Biochemist: The target is a nucleotide-binding protein from Thermococcus: MRVAVNSSPLIFLAKLKLLNILKELFDEVYITDAVYQETVVEGAGHEEAIDIENAGFLKRASVGNQRVVKFLLEMIDHGEAETIAFAIENDVDLVVLDDKDARKVARGFGLRVTGTLGLLLLARRKGLIDAIEPYIEELRKNGFRISDEVVRKILESAGEL
The starting minibinder is: EDEDDEGGEEEEYEAFRLYQAIKGSEDAESLIRAFRRMIDVLRRAMKRDPRRAERFRRMFFSAALDIIKHGNLDDDEFEELKEAAVEFYREFMR

Backbone model:
Amino acid sequence: MRVAVNSSPLIFLAKLKLLNILKELFDEVYITDAVYQETVVEGAGHEEAIDIENAGFLKRASVGNQRVVKFLLEMIDHGEAETIAFAIENDVDLVVLDDKDARKVARGFGLRVTGTLGLLLLARRKGLIDAIEPYIEELRKNGFRISDEVVRKILESAGEL
Amino acid sequence: EDEDDEGGEEEEYEAFRLYQAIKGSEDAESLIRAFRRMIDVLRRAMKRDPRRAERFRRMFFSAALDIIKHGNLDDDEFEELKEAAVEFYREFMR
């Protein structure tokens, strides 16, 4: 399975020390030049940026059709636009996006979409992590906004309620 | 349940016909006109039946992508496409 990952999920997985689950879950993991800029370059000196830079399994990718990127920039952020444009151009199996608008745009192109929480659920189901709840608590501490309703639903799906 | 399914189905069918015309056209000016008309139909359809919003978004983005990739737009025509898309996005796609 080939996946394209946006900045937000990449940063939060790095903060959780869970970048390695991407390598275990997927055959090929892509980050675009804009995602690299937003995470490694703009985060230079922070632990998560160093961890992302050192994750040798992450494949750098450039987007060929810049008009698709420019079109999407009217609606969503640069990393999101490139992630979606790359996925369209290269028939990736899954895009990882957290922002509601970016997810709607990706689904509008017929792409399969998940987010940071969906990755945690998948990792839990594959036995790569023992439980989701401690990671959700850590996400909230790091500024990831999740409603109590969403937390309850994902814990129920994981069998942790 | 809304009996407006008949009205909503008619507008959705009109949008689909415009979408098919977009796929068949080679003239950039005609493509942008068809896209704007499709957006107007989708605007009405979305207001009438917001439950089908994901389907309408798929039509919108599929048409835009096809025009970008196959429409042979010059820079001014591409800007017109972007302006039309932003107007629709601000109103209905957020």
Where do they meet?

Structural biologist: Binder helices 3 and 4 cover a largely helical target patch, where hydrophobic Phe71, Met75, Val105 and Phe109 lie among charged Arg67, Glu74, Asp101 and Lys104. All structures and outcomes here are computed, not measured.

Biochemist: Would F61I/D75E/Y89I be a step backward?

Structural biologist: Yes, predicted binding worsens sharply. Binder Phe61, on helix 3, spans target Phe71, Met75, Val105, Gly108 and Phe109; isoleucine keeps only Gly108 and Phe109. On helix 4, Ile89 still packs but lacks tyrosine's hydrogen bonds to target Asp101 and the Met75 backbone, while Glu75 preserves the salt bridge to target Arg67. Losing the aromatic rings is the likely cost.

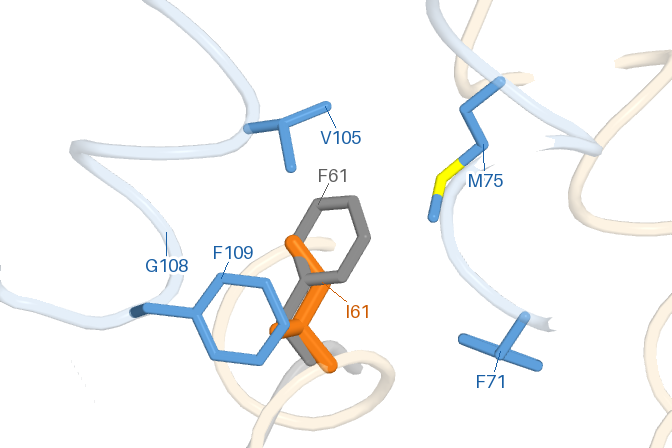
F61I beside target Phe71, Met75, Val105, Gly108 and Phe109, with the old side chain gray, the new orange and the target blue. Here and below, any dashes link polar atoms that lie close in one sampled model; the description keeps to bonds found in a majority of the models.

Biochemist: In deciding what to keep, should we expect A64L/F78A/R94H to bind worse than the baseline, our best so far?

Structural biologist: Yes, far worse, and the model cannot place it reliably. Alanine removes the binder's Phe78 ring from target Arg67, Lys70 and Phe71, while leucine may crowd Phe71 where Ala64 fits. Terminal Arg94 only grazes the target, but the blame cannot be divided.

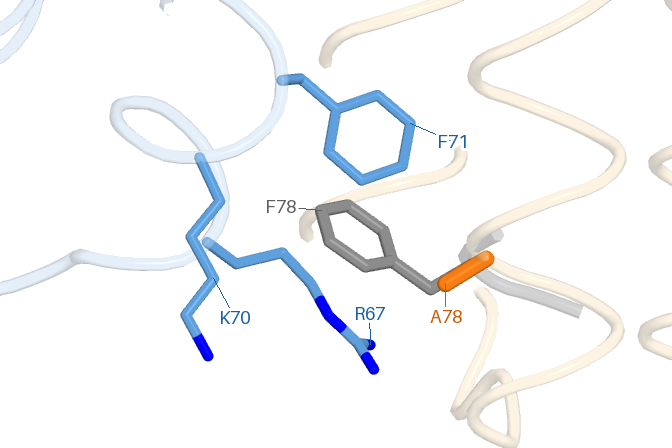
F78A with target Arg67, Lys70 and Phe71.

Biochemist: Does R58Y/F61A reduce affinity?

Structural biologist: Yes, greatly, in the prediction. Ala61 reaches only target Phe109, probably leaving hydrophobic surface uncovered. Binder position 58 also shifts its packing from target Gly108 to Gly110.

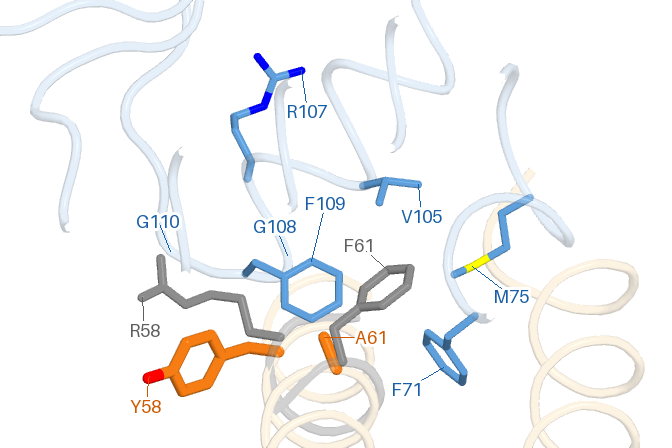
F61A and R58Y near target Phe71, Met75, Gly108, Phe109 and Gly110.

Biochemist: Which direction does binding move with R44A/R57V/F61M?

Structural biologist: Downward, as modelled. Methionine is hydrophobic but lacks a broad, flat face, and holds only target Gly108 and Phe109. Val57 removes a positive charge near target Lys104, evidently without compensating. Binder position 44 makes no lasting contact.

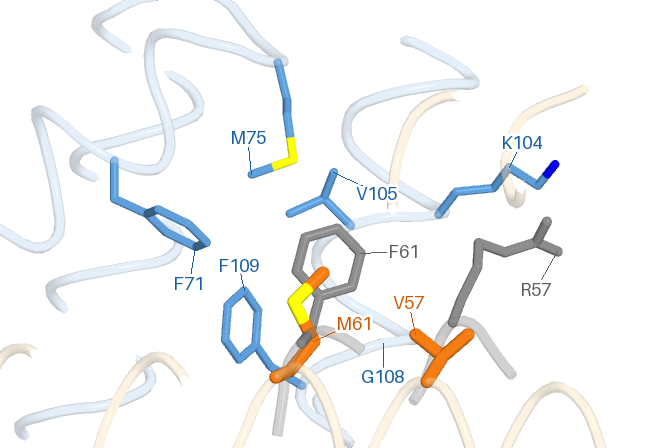
F61M and R57V near target Phe71, Lys104, Gly108 and Phe109.

Biochemist: Categorise F61K/R94L: enhancing, reducing or neutral?

Structural biologist: Strongly affinity-reducing by prediction, with no trustworthy bound arrangement. Lysine would put a charge in the hydrophobic spot that binder Phe61 fills, a likelier cause than changing peripheral Arg94.

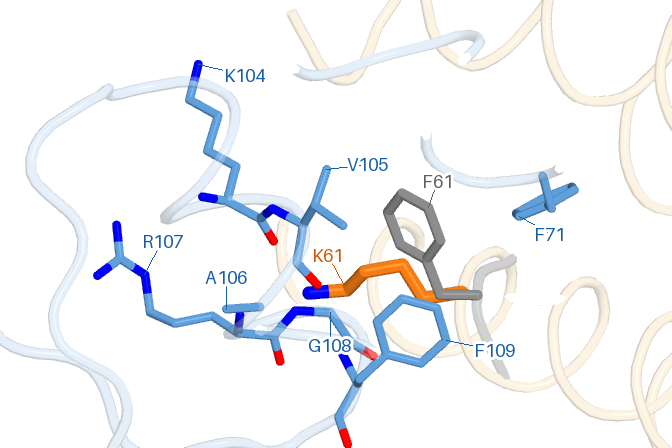
F61K laid onto the baseline pose, near target Phe71, Val105 and Phe109.

Biochemist: Is R57F/D75T/A85S worse at binding than the baseline?

Structural biologist: No, they are predicted to be comparable. Thr75 gives up the salt bridge to target Arg67, Phe57 just brushes Gly108, and Ser85 packs against Phe71 as alanine does. The bridge looks dispensable, unless relieving repulsion from target Lys104 offsets its loss. The baseline stays.

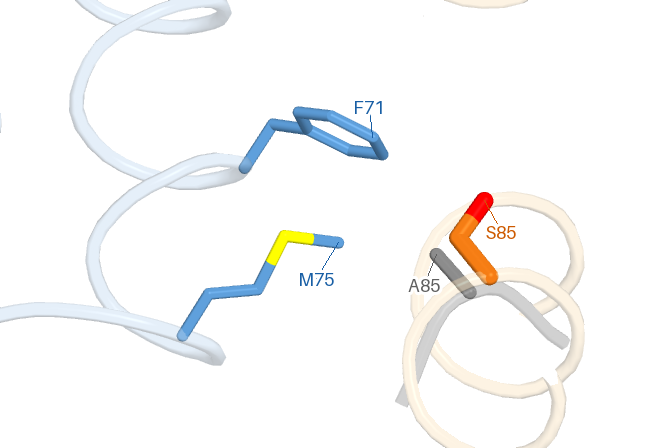
A85S beside target Phe71 and Met75.

Biochemist: Would E3G/E77Q/M93I set the binder back?

Structural biologist: No, it is a predicted step forward, and becomes the baseline. Near the end of helix 4, Met93 hardly touches the target, whereas Ile93 hydrogen-bonds through its backbone to target Lys104. That may help, although Phe61 loses contact with target Phe71. Binder positions 3 and 77 make no stable contacts, and no mutation can be credited individually.

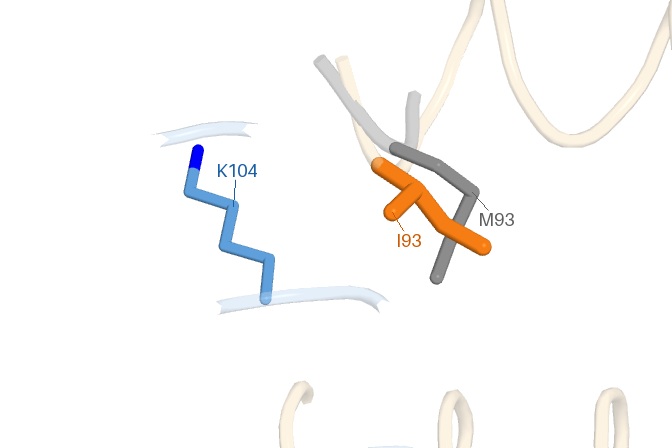
M93I with target Lys104.

Biochemist: Should we expect Y19L/R57T to bind worse than this new baseline?

Structural biologist: No, it is expected to bind better, so it is carried forward. Position 19, on helix 1, is off the interface, and Thr57 skims target Gly108 just as arginine does. Elsewhere, binder Phe61 regains target Phe71 and Ile68 picks up Val68, while Tyr89 loses its hydrogen bond to the Met75 backbone. The binder may seat better, but the mutated residues' own contacts do not explain the gain.

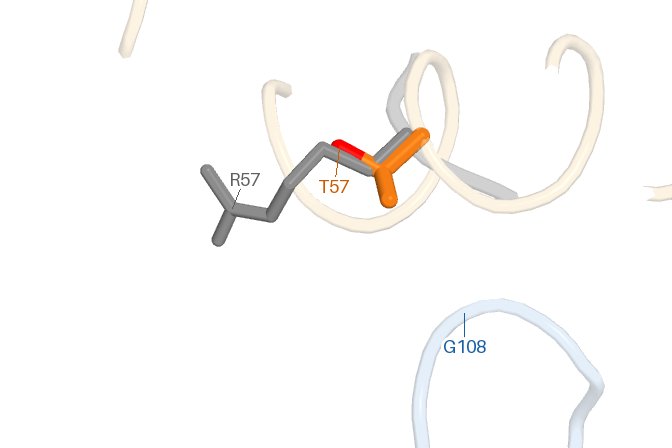
R57T beside target Gly108.

Biochemist: Does Q20A/Y89H lower affinity?

Structural biologist: Yes, predicted affinity falls. Binder Tyr89 now rests against target Met75 and Val105. The smaller, more polar histidine keeps Met75 and hydrogen-bonds to Asp101, but leaves Val105, and the Ile93 bond to Lys104 disappears. With position 20 away from the target, this suggests the new hydrogen bond cannot repay those losses.

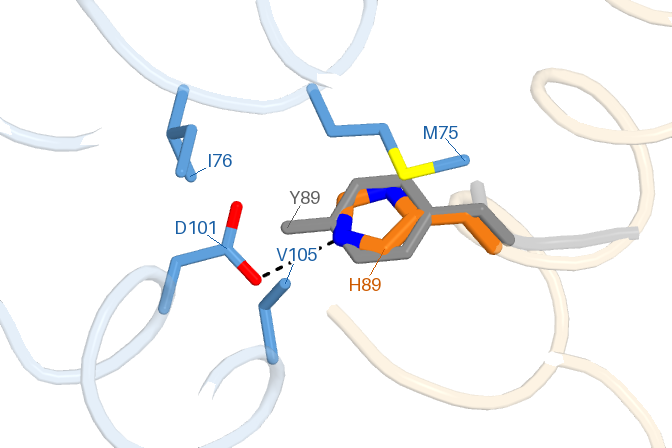
Y89H among target Met75, Ile76, Asp101 and Val105.

Biochemist: Which way does binding go with M59V/R94S?

Structural biologist: Nowhere; the prediction stays about flat, and the baseline stands. Binder position 59 has no persistent contact. Serine loses Arg94's packing against target Asp101, and Ile68 slips off Val68, so both contacts seem to contribute little.

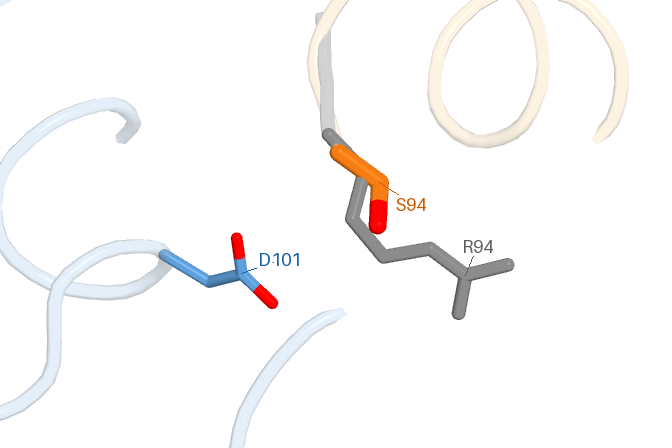
R94S near target Asp101.

Biochemist: How would you categorise R37Q/F61M?

Structural biologist: Affinity-reducing, in the model. Met61 reaches target Val105, Gly108 and Phe109 but misses Phe71 and Met75. Since binder position 37 lies outside the interface, the missing ring is the probable cause.

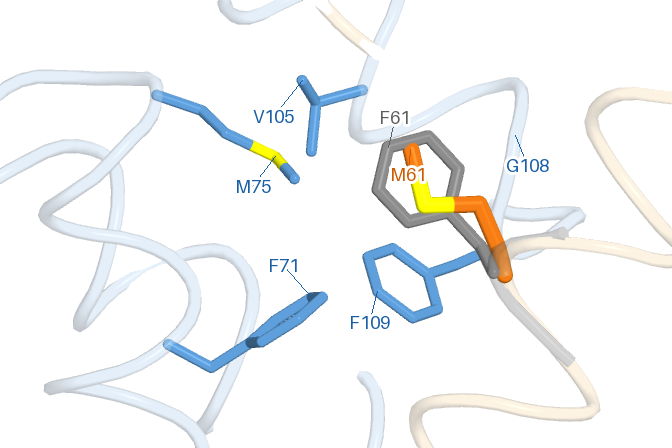
F61M with target Phe71, Met75, Val105, Gly108 and Phe109.

Biochemist: Is R58V/F61V/R94Y a poorer binder than the baseline?

Structural biologist: Yes, it is predicted to be much poorer. Short, branched Val61 retains only target Met75 and Phe109. Val58 cannot make arginine's hydrogen bond to the target Arg107 backbone, and Tyr94 makes only glancing contact. Binder Leu65, Ile68 and Tyr89 shed contacts too, suggesting a general loosening.

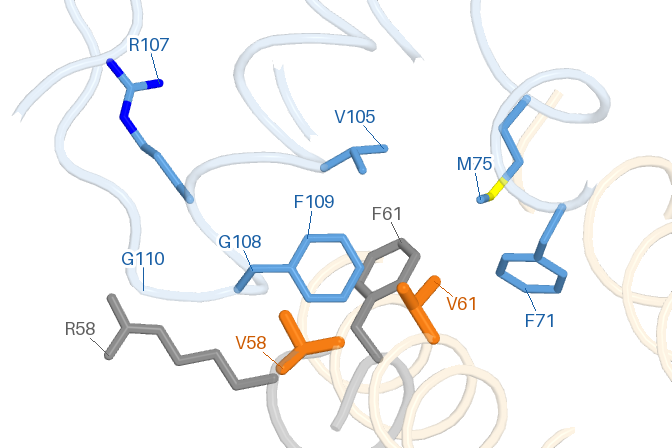
F61V and R58V near target Phe71, Met75, Arg107, Gly108 and Phe109.

Biochemist: Would L18K/Y89H be a step backward?

Structural biologist: Yes, a large one in predicted binding. His89 packs against target Met75 but loses Val105. Binder position 18 does not engage the target; a charge replacing leucine might disturb the binder's fold, but the contacts do not explain the size of the drop.

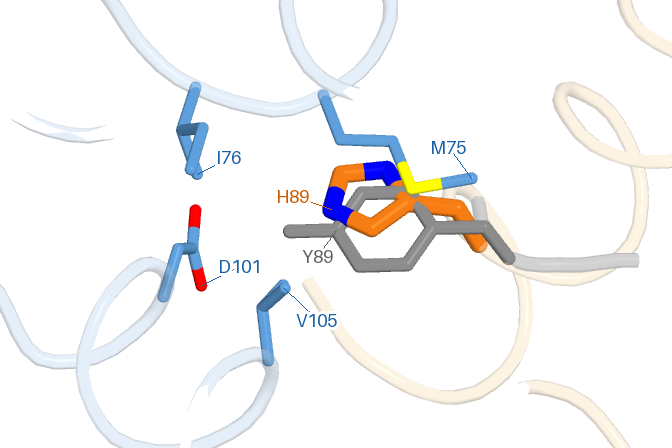
Y89H near target Met75, Asp101 and Val105.

Biochemist: Should we expect R52M/V86R to fall below the baseline?

Structural biologist: Yes, its modelled binding is weaker. On helix 4, Arg86 replaces valine's packing against target Glu74 with a salt bridge, and Tyr89 gains contact with Asp101. However, binder Phe60 leaves target Met75, Phe78 leaves Phe71, and Asp74 loses its backbone hydrogen bond to Arg67. The long arginine may shift the fit, though loop position 52, off the interface, could also contribute.

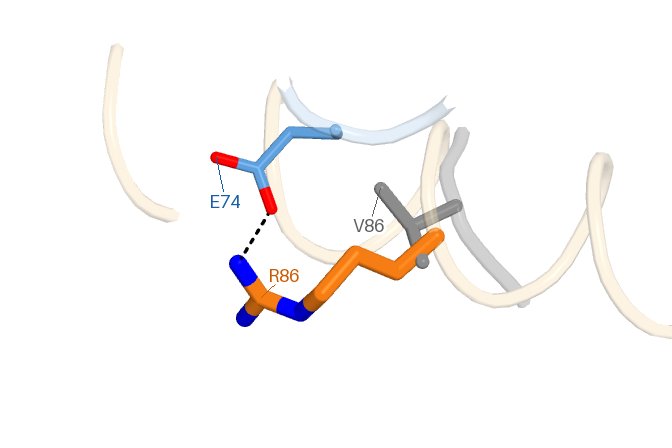
V86R with target Glu74.

Biochemist: Does F61M/Y89H reduce affinity?

Structural biologist: Yes, the predicted loss is large. Met61 misses target Phe71 and Met75, and His89 misses Val105. Each mutation accompanies a plain decline in an earlier round, so their costs plausibly add.

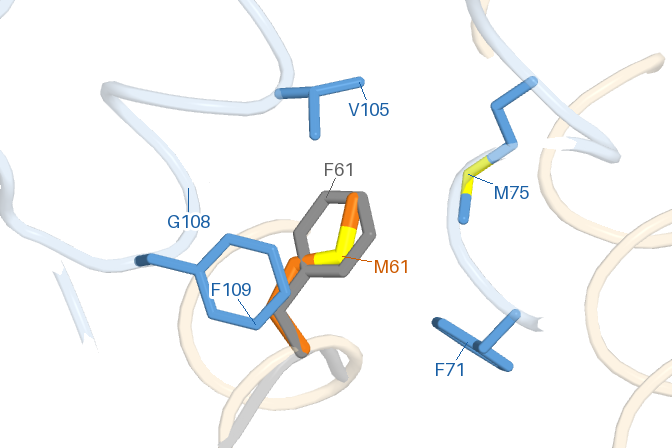
F61M beside target Phe71, Met75, Val105, Gly108 and Phe109.

Biochemist: Which direction does binding take with Y89H/R94S?

Structural biologist: Downward, by prediction. His89 again loses target Val105, and Ser94 scarcely reaches Asp101. Because R94S is tolerated alongside M59V, histidine is the likelier cause.

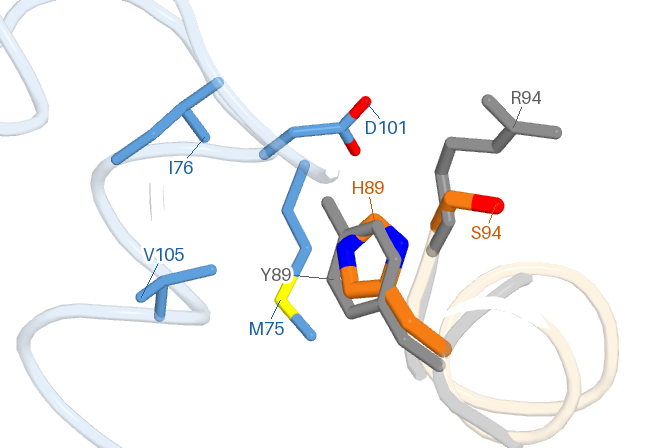
Y89H and R94S near target Met75, Ile76, Asp101 and Val105.

Biochemist: Which design comes out best?

Structural biologist: The one carrying E3G/Y19L/R57T/E77Q/M93I, with a confidently modelled interface and better predicted binding than the start: EDGDDEGGEEEEYEAFRLLQAIKGSEDAESLIRAFRRMIDVLRRAMKRDPRRAERFTRMFFSAALDIIKHGNLDDDQFEELKEAAVEFYREFIR

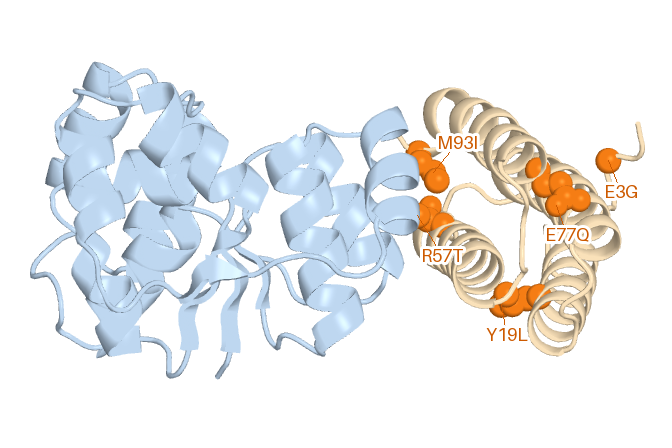
The final complex, with the target pale blue, the binder pale orange and side chains that differ from the start as orange spheres.

Biochemist: So what does this target want from a binder?

Structural biologist: The predictions favor large aromatic side chains over its hydrophobic patch: Phe61 spanning target Phe71, Met75, Val105, Gly108 and Phe109, and Tyr89 against Met75 and Val105. Every variant replacing either fares worse, although always alongside other mutations. More tentatively, they favor Phe78 and a small residue at 64 against target Phe71. Binder Phe60, Leu65 and Ile68 extend the hydrophobic packing, while Arg58, Asp75 and Lys82 pair with the target's Arg107 backbone, Arg67 and Glu74, respectively. The best design has Thr57 and Ile93 at the rim, and position 94 appears tolerant. Avoid shrinking or charging position 61, putting histidine at 89, or trading hydrophobic packing for an extra hydrogen bond or salt bridge.